Q: The target is a T9SS type A sorting domain-containing protein from a Rhodothermales bacterium.

Target sequence: MPVRTLALVCLVVLASCDTADLQNDFLEEARRAPSGVTVTNANGAIISVDDDDWRTAPLFTGKVIVEPAYPNPVSGGLVTLPIRILQFDDVTGGLFVRAFNGSNQLITLAEALDTSSPGVYTISINPGLLSAVGLHRLFLQDFLGEIVSYGDLRIE

Starting minibinder: DYAAVRRLREEARAQIQPVVDRGEAPGATPEDREEARREIRALKAEFHRRYLRILEENNLPEALAQ

Predicted starting complex, target first:
């Protein structure tokens, strides 16, 4: 095979990568075990960062920003997840916070159903629904179950 | 099967994106944006109902990566 032909094929393959492939990679990362938390106080101030937490999935890049949940760790009470919708509501129609419970079932902890306008939104999460202390991975999903973001929550 | 959910997502993107583009177009009036918003809301509601129906009819739970 000529060197030019091989190089052209490689360039075409790289140029053919699309957001759906990147989204699948993001989802596989989200499925891994919790790695640690971005520590926040009750006012939302970040004390330390876990780089894996609250990144925006490729399908939603430029459309939504998720900020660290607070307080994290949480001890008795609610957790706030701040969300910024950046563009006219083109990809987020209802957002759902879910997590695996002790029976390995994905349950809904919270939802925000009307994110149709750009702006700042907050989702109030009741960690008591998990009925367990410890490290939990939370998933933010859209109205068709697509992963938007994930992050780890420590319940004390 | 979750293949139906993947197909639904593709269909939803194809139908919703043009409406988003109209609402965000340069020169779109406030009335144009509001009409696009109403259409998007209606489309998303219909696709969400179809999503739930697919899960229910196939006895599938909510899941990651389907």
């Amino acid at each position: 095979m000529p060197v030019r032909t091989l190089a052209l094929v490689c360039l075409v393959v790289l140029a053919s990568c699309d957001t759906a492939d990147l989204q699948n990679d993001f989802l596989e990362e989200a499925r891994r075990a919790p790695s640690g938390v971005t520590v926040t106080n009750a006012n939302g101030a970040i004390i330390s960062v876990d780089d894996d937490d609250w990144r925006t999935a490729p399908l939603f890049t430029g459309k939504v920003i998720v900020e660290p949940a607070y307080p994290n760790p949480v001890s008795g009470g609610l957790v706030t997840l701040p969300i910024r919708i950046l563009q006219f509501d083109d990809v987020t129609g209802g957002l759902f916070v879910r997590a695996f419970n002790g029976s390995n079932q994905l349950i809904t902890l919270a939802e925000a159903l009307d994110t149709s306008s750009p702006g700042v939104y907050t989702i109030s999460i009741n960690p008591g629904l998990l009925s367990a202390v410890g490290l939990h991975r939370l998933f933010l999903q859209d109205f068709l179950g697509e992963i938007v973001s994930y992050g780890d929550l420590r319940i004390e | 099967d979750y293949a139906a959910v993947r197909r639904l997502r593709e269909e939803a993107r194809a139908q919703i994106q043009p409406v988003v583009d109209r609402g965000e177009a340069p020169g779109a009036t406030p009335e144009d944006r509001e009409e696009a918003r109403r259409e998007i809301r209606a489309l998303k509601a219909e696709f969400h109902r179809r999503y739930l129906r697919i899960l229910e009819e196939n006895n599938l739970p909510e899941a990651l990566a389907q």

A: All structures and binding changes here are computational predictions, not laboratory measurements.

Q: Do the binder substitutions p.Leu8Thr, p.His48Val and p.Leu64Glu together improve predicted binding?

A: No, predicted binding is far worse, with no reliable pose. Binder Leu8 only grazes target Leu144, but His48 rests on target Phe96 and Phe143, and Leu64 on target Leu27, Phe100, Leu106 and Phe139. This step cannot separate the three effects.

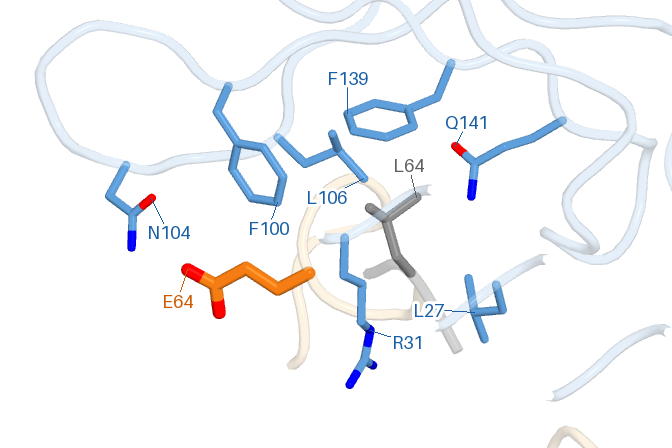
p.Leu64Glu overlaid on the earlier pose near target Leu27, Phe100, Leu106 and Phe139, with the old side chain gray, the new orange and target residues blue. Dashes in these pictures mark polar contacts in a single prediction; the description keeps to bonds found in a majority of the models.

Q: Relative to the baseline, still the starting design, is p.Leu64Glu alone a tighter or looser binder?

A: Much looser, the model predicts. Glu64 finds no steady contact, and the backbone hydrogen bonds from binder Ala63 and Ala65 to target Gln141 and Arg31 vanish, despite gains elsewhere. A charge probably suits leucine's hydrophobic patch poorly.

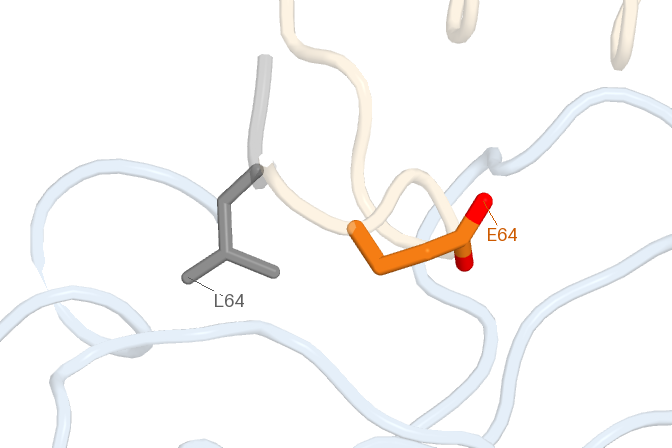
p.Leu64Glu with the old binder overlaid on the new pose and no target residue near enough to draw.

Q: Does p.Ala36Leu bring about stronger binding?

A: No, predicted binding weakens sharply. Ala36, in the binder's second helix, lies against target Phe88. The variant's placement is uncertain, but leucine may be too bulky there.

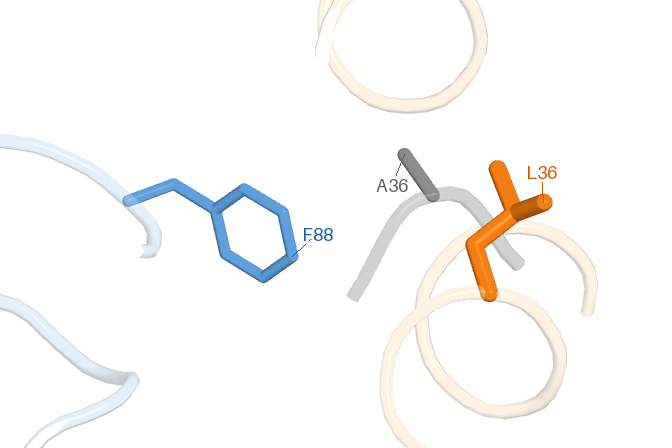
p.Ala36Leu beside target Phe88.

Q: Do p.Ile40Met, p.Arg41Ile and p.Lys44Gln leave binding intact?

A: No, they severely impair modelled binding. Along the binder's second helix, Ile40 meets target Phe88, Lys44 meets target Thr92 and Phe143, and Arg41 has only marginal contact. Without a dependable new pose, the cause stays open.

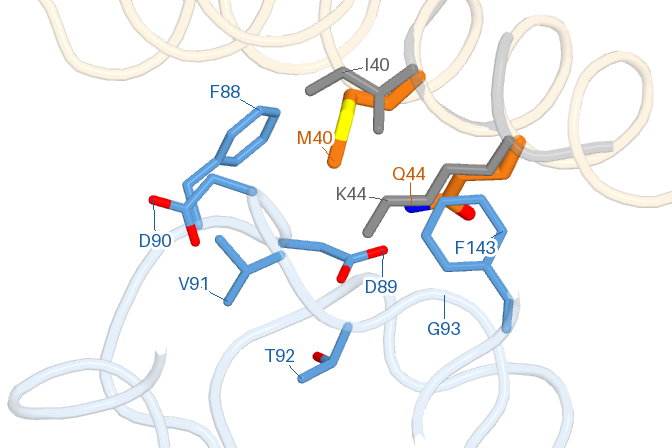
p.Lys44Gln and p.Ile40Met overlaid on the earlier pose near target Phe88, Thr92 and Phe143.

Q: Before I order p.Tyr51Gln, does it hurt binding?

A: Yes, predicted binding suffers badly, and no clear pose emerges. Tyr51, on the binder's second helix, covers target Leu144. Polar glutamine probably cannot replace the ring's broad nonpolar face.

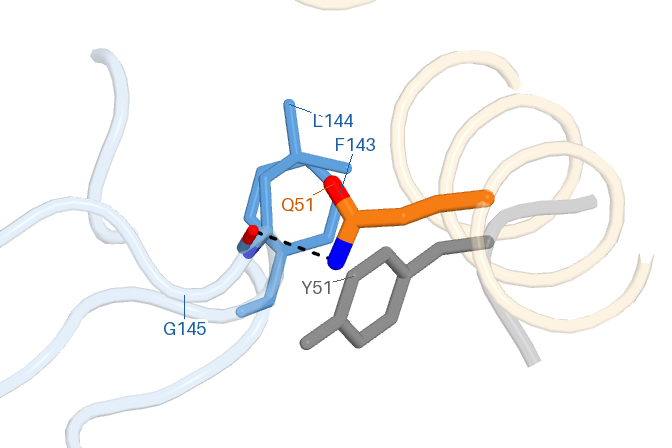
p.Tyr51Gln beside target Phe143, Leu144 and Gly145.

Q: Would p.Arg9Met, p.Arg41Tyr and p.Lys44His hurt the binder's grip?

A: Yes, they are expected to weaken it greatly, leaving its placement unresolved. Arg9, in the binder's first helix, hydrogen-bonds to target Leu144's backbone and forms a salt bridge with Glu146. Methionine can supply neither, though the other substitutions may also contribute.

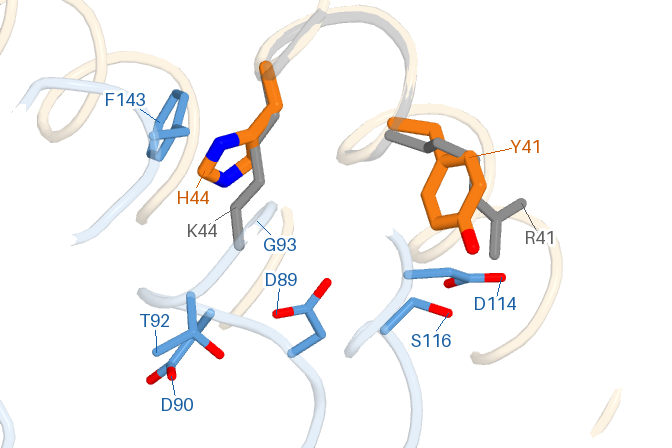
p.Lys44His and p.Arg41Tyr overlaid on the earlier pose near target Thr92, Asp114, Ser116 and Phe143.

Q: Quick question: do p.Ala12Met, p.Tyr51Leu and p.Glu62Lys make it bind better?

A: No, computed binding falls steeply, with no trustworthy pose. Binder Ala12 just brushes target Leu144, position 51 loses its ring, and lysine puts a positive charge where Glu62 pairs with target Arg98. Any of these could matter.

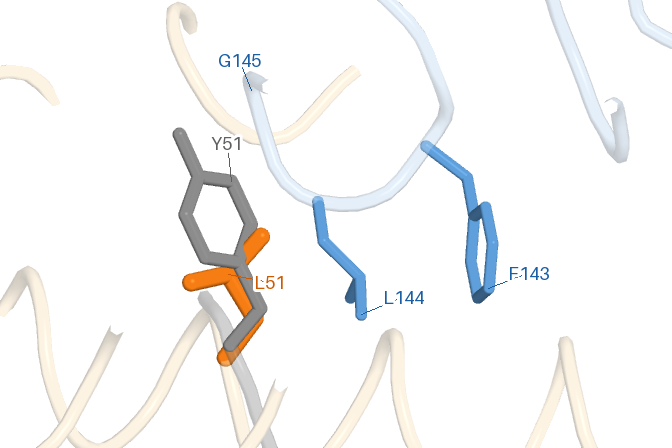
p.Tyr51Leu overlaid on the earlier pose near target Phe143 and Leu144.

Q: Is p.Ala36Arg tighter or looser than the baseline?

A: Far looser in the prediction, again without a settled pose. Arginine and leucine differ chemically but both outsize alanine, suggesting limited room beside target Phe88.

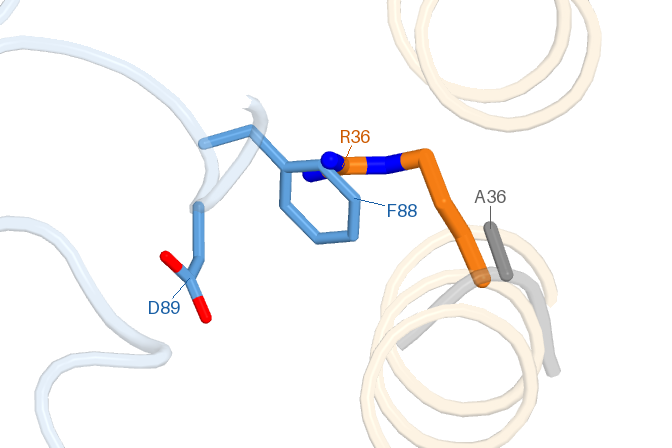
p.Ala36Arg overlaid on the earlier pose near target Phe88 and Asp89.

Q: Does p.His48Tyr strengthen binding?

A: No, predicted binding weakens greatly. Besides its packing, binder His48 hydrogen-bonds to target Phe143's backbone. Tyrosine may not reproduce that bond, but the pose is too uncertain to tell.

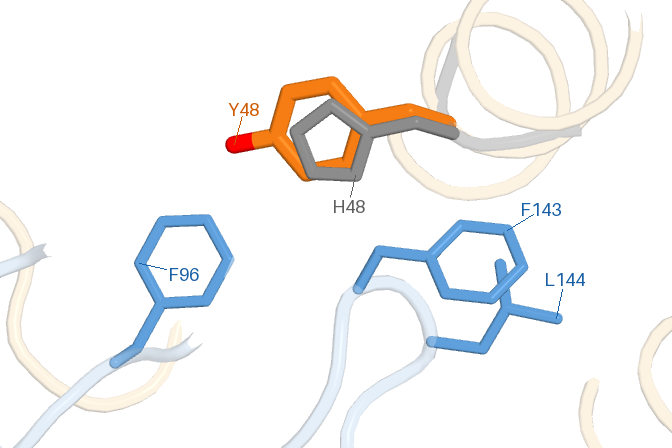
p.His48Tyr overlaid on the earlier pose near target Phe96, Phe143 and Leu144.

Q: Does p.Arg9Glu leave binding intact?

A: No, modelled binding is heavily impaired, with no convincing pose. Glutamate cannot donate arginine's hydrogen bond to target Leu144 and would probably repel neighbouring Glu146.

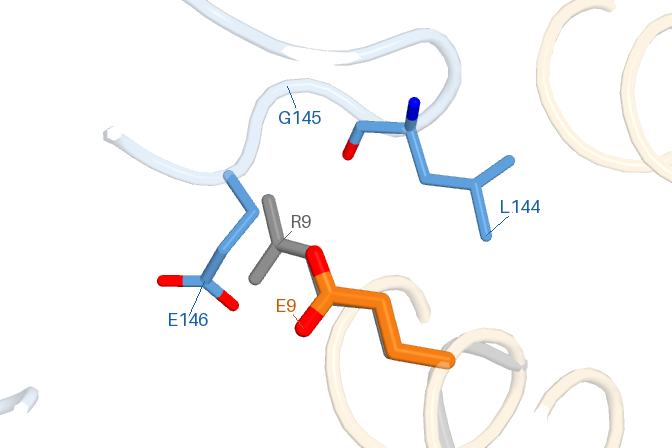
p.Arg9Glu overlaid on the earlier pose near target Leu144, Gly145 and Glu146.

Q: Before I order p.Glu24Asn, p.His48Tyr and p.Leu64Val together, do they hurt binding?

A: No, they are predicted to help, and this variant becomes the baseline. Binder Asn24 keeps glutamate's contact with target Phe88, adds Gln87 and hydrogen-bonds to Phe88's backbone. Val64 gives up target Leu27 but stays on Phe100, Leu106 and Phe139, while Tyr48 retains only its packing against target Phe143. Binder Gln17 also gains a hydrogen bond to target Lys63.

No single substitution earns the credit. Since p.His48Tyr fares so poorly alone, its effect evidently depends on its company.

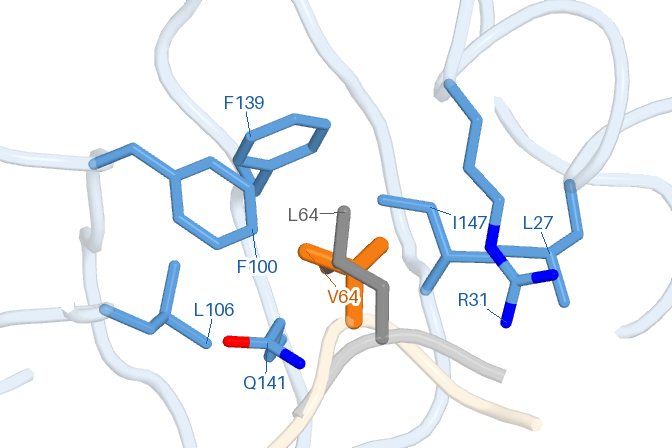
p.Leu64Val among target Leu27, Phe100, Leu106 and Phe139.

Q: Would adding p.Lys44Glu hurt the grip?

A: No, it improves the predicted grip and joins the baseline. Binder Lys44 now hydrogen-bonds to target Asp90's backbone and touches Phe143. Glutamate keeps Phe143, settles against Thr92 and Gly93, and bonds to Gly93's backbone instead. Its carboxylate can accept a hydrogen bond from a backbone NH, which may suit this loop better. The gain comes despite binder Ala36 and Ile40 leaving target Phe88.

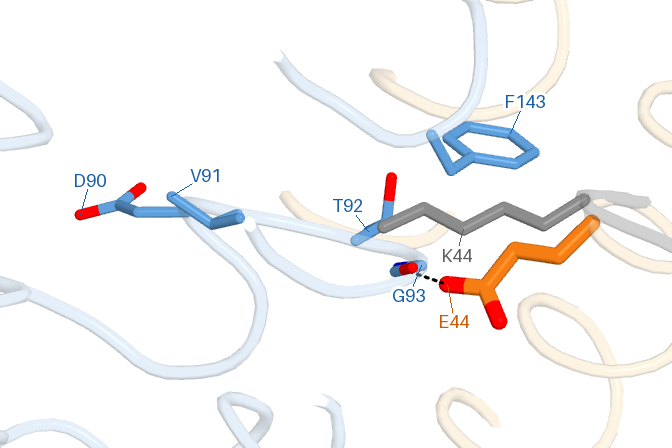
p.Lys44Glu beside target Asp90, Thr92, Gly93 and Phe143.

Q: Do p.Gln17Asn, p.Asn24Gln and p.Glu62Asp make it bind better?

A: No, predicted binding is far worse. The shorter binder Asn17 loses target Lys63, and Gln24 keeps Phe88 but loses Gln87. Asp62, replacing a barely engaged glutamate, gains target Leu106 and Gln141. Elsewhere, binder Arg13 loses target Leu59 and its salt bridge to Glu146. Side-chain length seems to matter, though the blame cannot be divided.

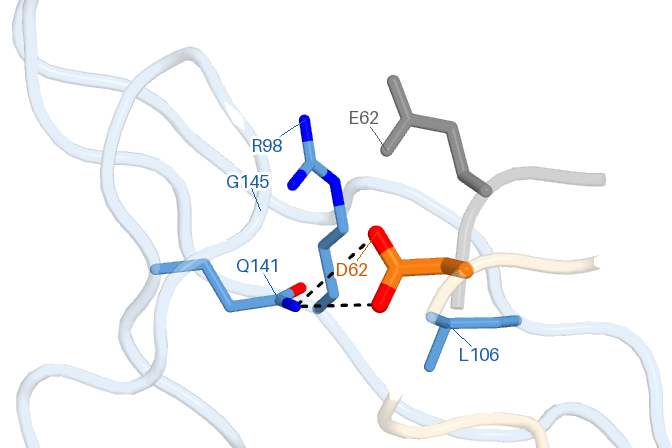
p.Glu62Asp near target Arg98, Leu106 and Gln141.

Q: With p.Arg9Met, p.Tyr51Trp and p.Ala63Gln, is the binder tighter or looser?

A: Much looser, as computed, with no credible pose. Methionine forfeits Arg9's hydrogen bonds to the target backbone at Leu144 and Gly145, and tryptophan may crowd Leu144. Binder Ala63 bonds to target Gln141 through its backbone, so glutamine's effect is unclear.

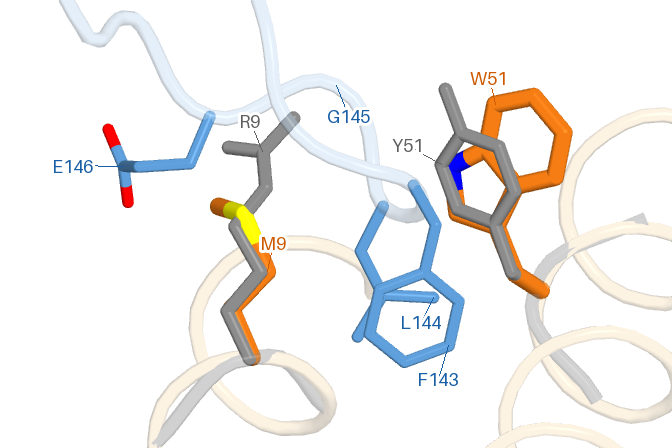
p.Arg9Met and p.Tyr51Trp overlaid on the earlier pose near target Leu144, Gly145 and Glu146.

Q: Does p.Gln17Lys bring about stronger binding?

A: No, predicted binding weakens. This first-helix position loses its hydrogen bond to target Lys63 and finds no lasting replacement, although binder Ile40 regains target Phe88. Lysine cannot accept that bond, and the like charges probably repel.

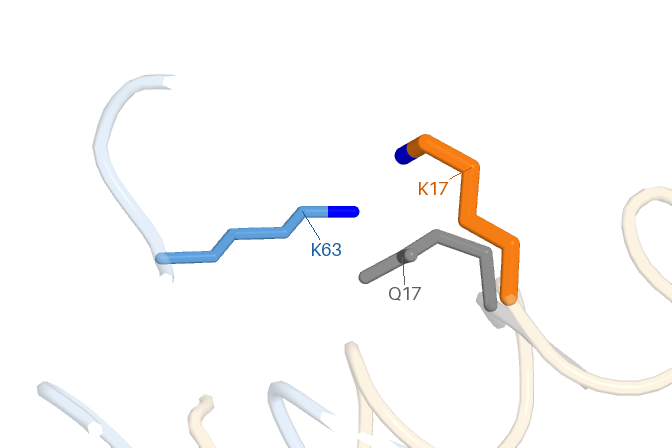
p.Gln17Lys near target Lys63.

Q: Does p.Tyr51Val leave binding intact?

A: No, expected binding drops drastically, and the pose becomes unreliable. Valine is nonpolar but probably too short to cover target Leu144. Taken with the other replacements, this suggests tyrosine's particular shape matters.

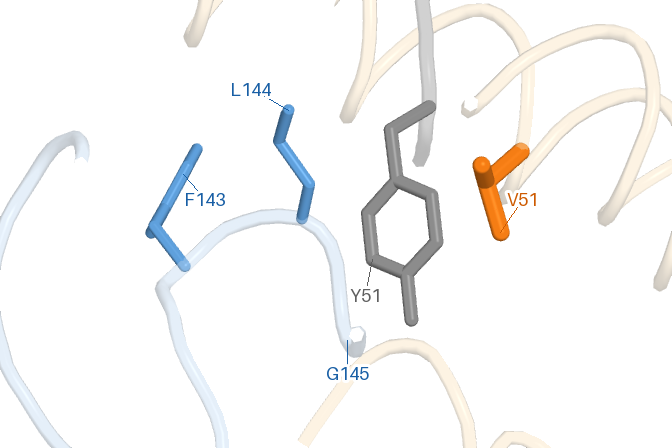
p.Tyr51Val beside target Phe143, Leu144 and Gly145.

Q: Before I order p.Glu62Ile, does it hurt binding?

A: Yes, predicted binding suffers. In the baseline, binder Glu62 only skims target Arg98 and Leu106. Isoleucine makes no consistent contact, and nearby binder Val64 loses target Phe100. Glutamate may help position the tail, though its own sparse contacts explain little.

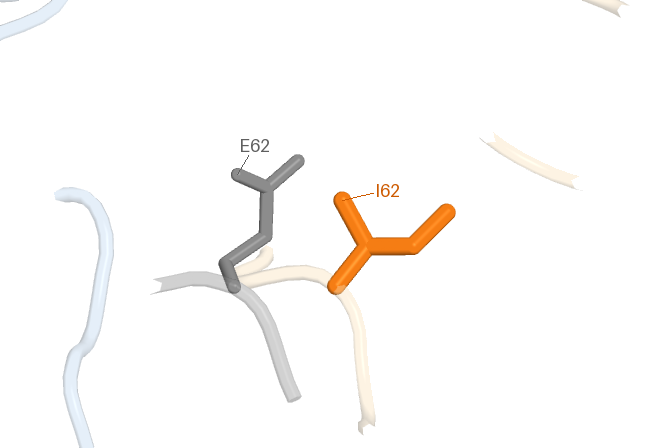
p.Glu62Ile with the old binder overlaid on the new pose and no target residue near enough to draw.

Q: Would p.Glu44Arg, p.Val64Leu and p.Ala65Pro hurt the grip?

A: Yes, they are predicted to weaken it. Binder Arg44 loses target Thr92 and the Gly93 hydrogen bond, Leu64 trades target Leu106 for Arg31, and Pro65 reaches target Leu27 and Glu146 while bonding to Arg31 through its backbone. Binder Arg41 gains a salt bridge to target Asp114, but Arg13 loses its own to Glu146. The new contacts apparently fail to offset the losses.

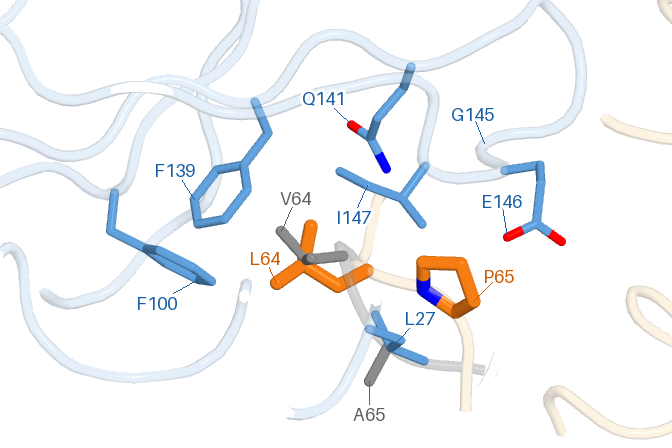
p.Val64Leu and p.Ala65Pro near target Leu27, Phe100, Phe139 and Glu146.

Q: Does p.Ala65Gly make it bind better?

A: Yes, predicted binding goes up, and the substitution is kept. Binder Ala65 leans on target Arg31, whereas Gly65 forms a backbone-to-backbone hydrogen bond with target Gly145. Glycine's flexibility may let the tail adopt that geometry more easily.

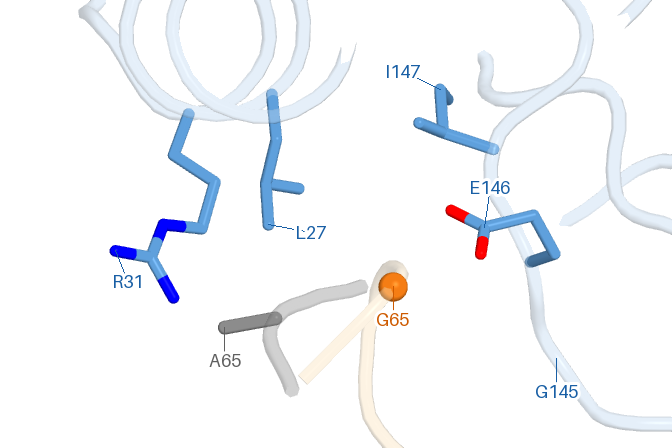
p.Ala65Gly near target Arg31 and Gly145.

Q: Which design is best overall?

A: The one carrying p.Glu24Asn, p.Lys44Glu, p.His48Tyr, p.Leu64Val and p.Ala65Gly. Its predicted binding is far better than the starting design's, with a confidently modelled interface.

Final sequence: DYAAVRRLREEARAQIQPVVDRGNAPGATPEDREEARREIRALEAEFYRRYLRILEENNLPEAVGQ

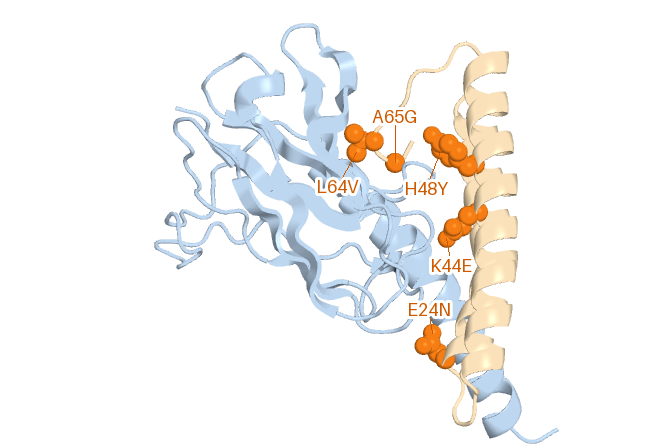
The final complex, with the target pale blue, the binder pale orange and the side chains that differ from the start as orange spheres.

Q: What does this target want from a binder?

A: The predictions favor covering the target's Phe143 and Leu144 with binder rings at Phe47, Tyr48 and Tyr51, though Tyr48 is supported only in combination. Alongside, binder Arg9 bonds to the target backbone and Arg13 pairs with target Glu146.

They also favor well-matched polar side chains: binder Gln17 for target Lys63, Asn24 for the Phe88 backbone and Glu44 for the Gly93 backbone. In the binder's tail, they favor Glu62 near target Arg98, nonpolar Val64 against target Phe100, Leu106 and Phe139, and flexible Gly65 beside target Gly145.

On the binder, they argue against replacing Arg9 or Tyr51, enlarging Ala36, or placing lysine at 17, isoleucine at 62 or glutamate at 64.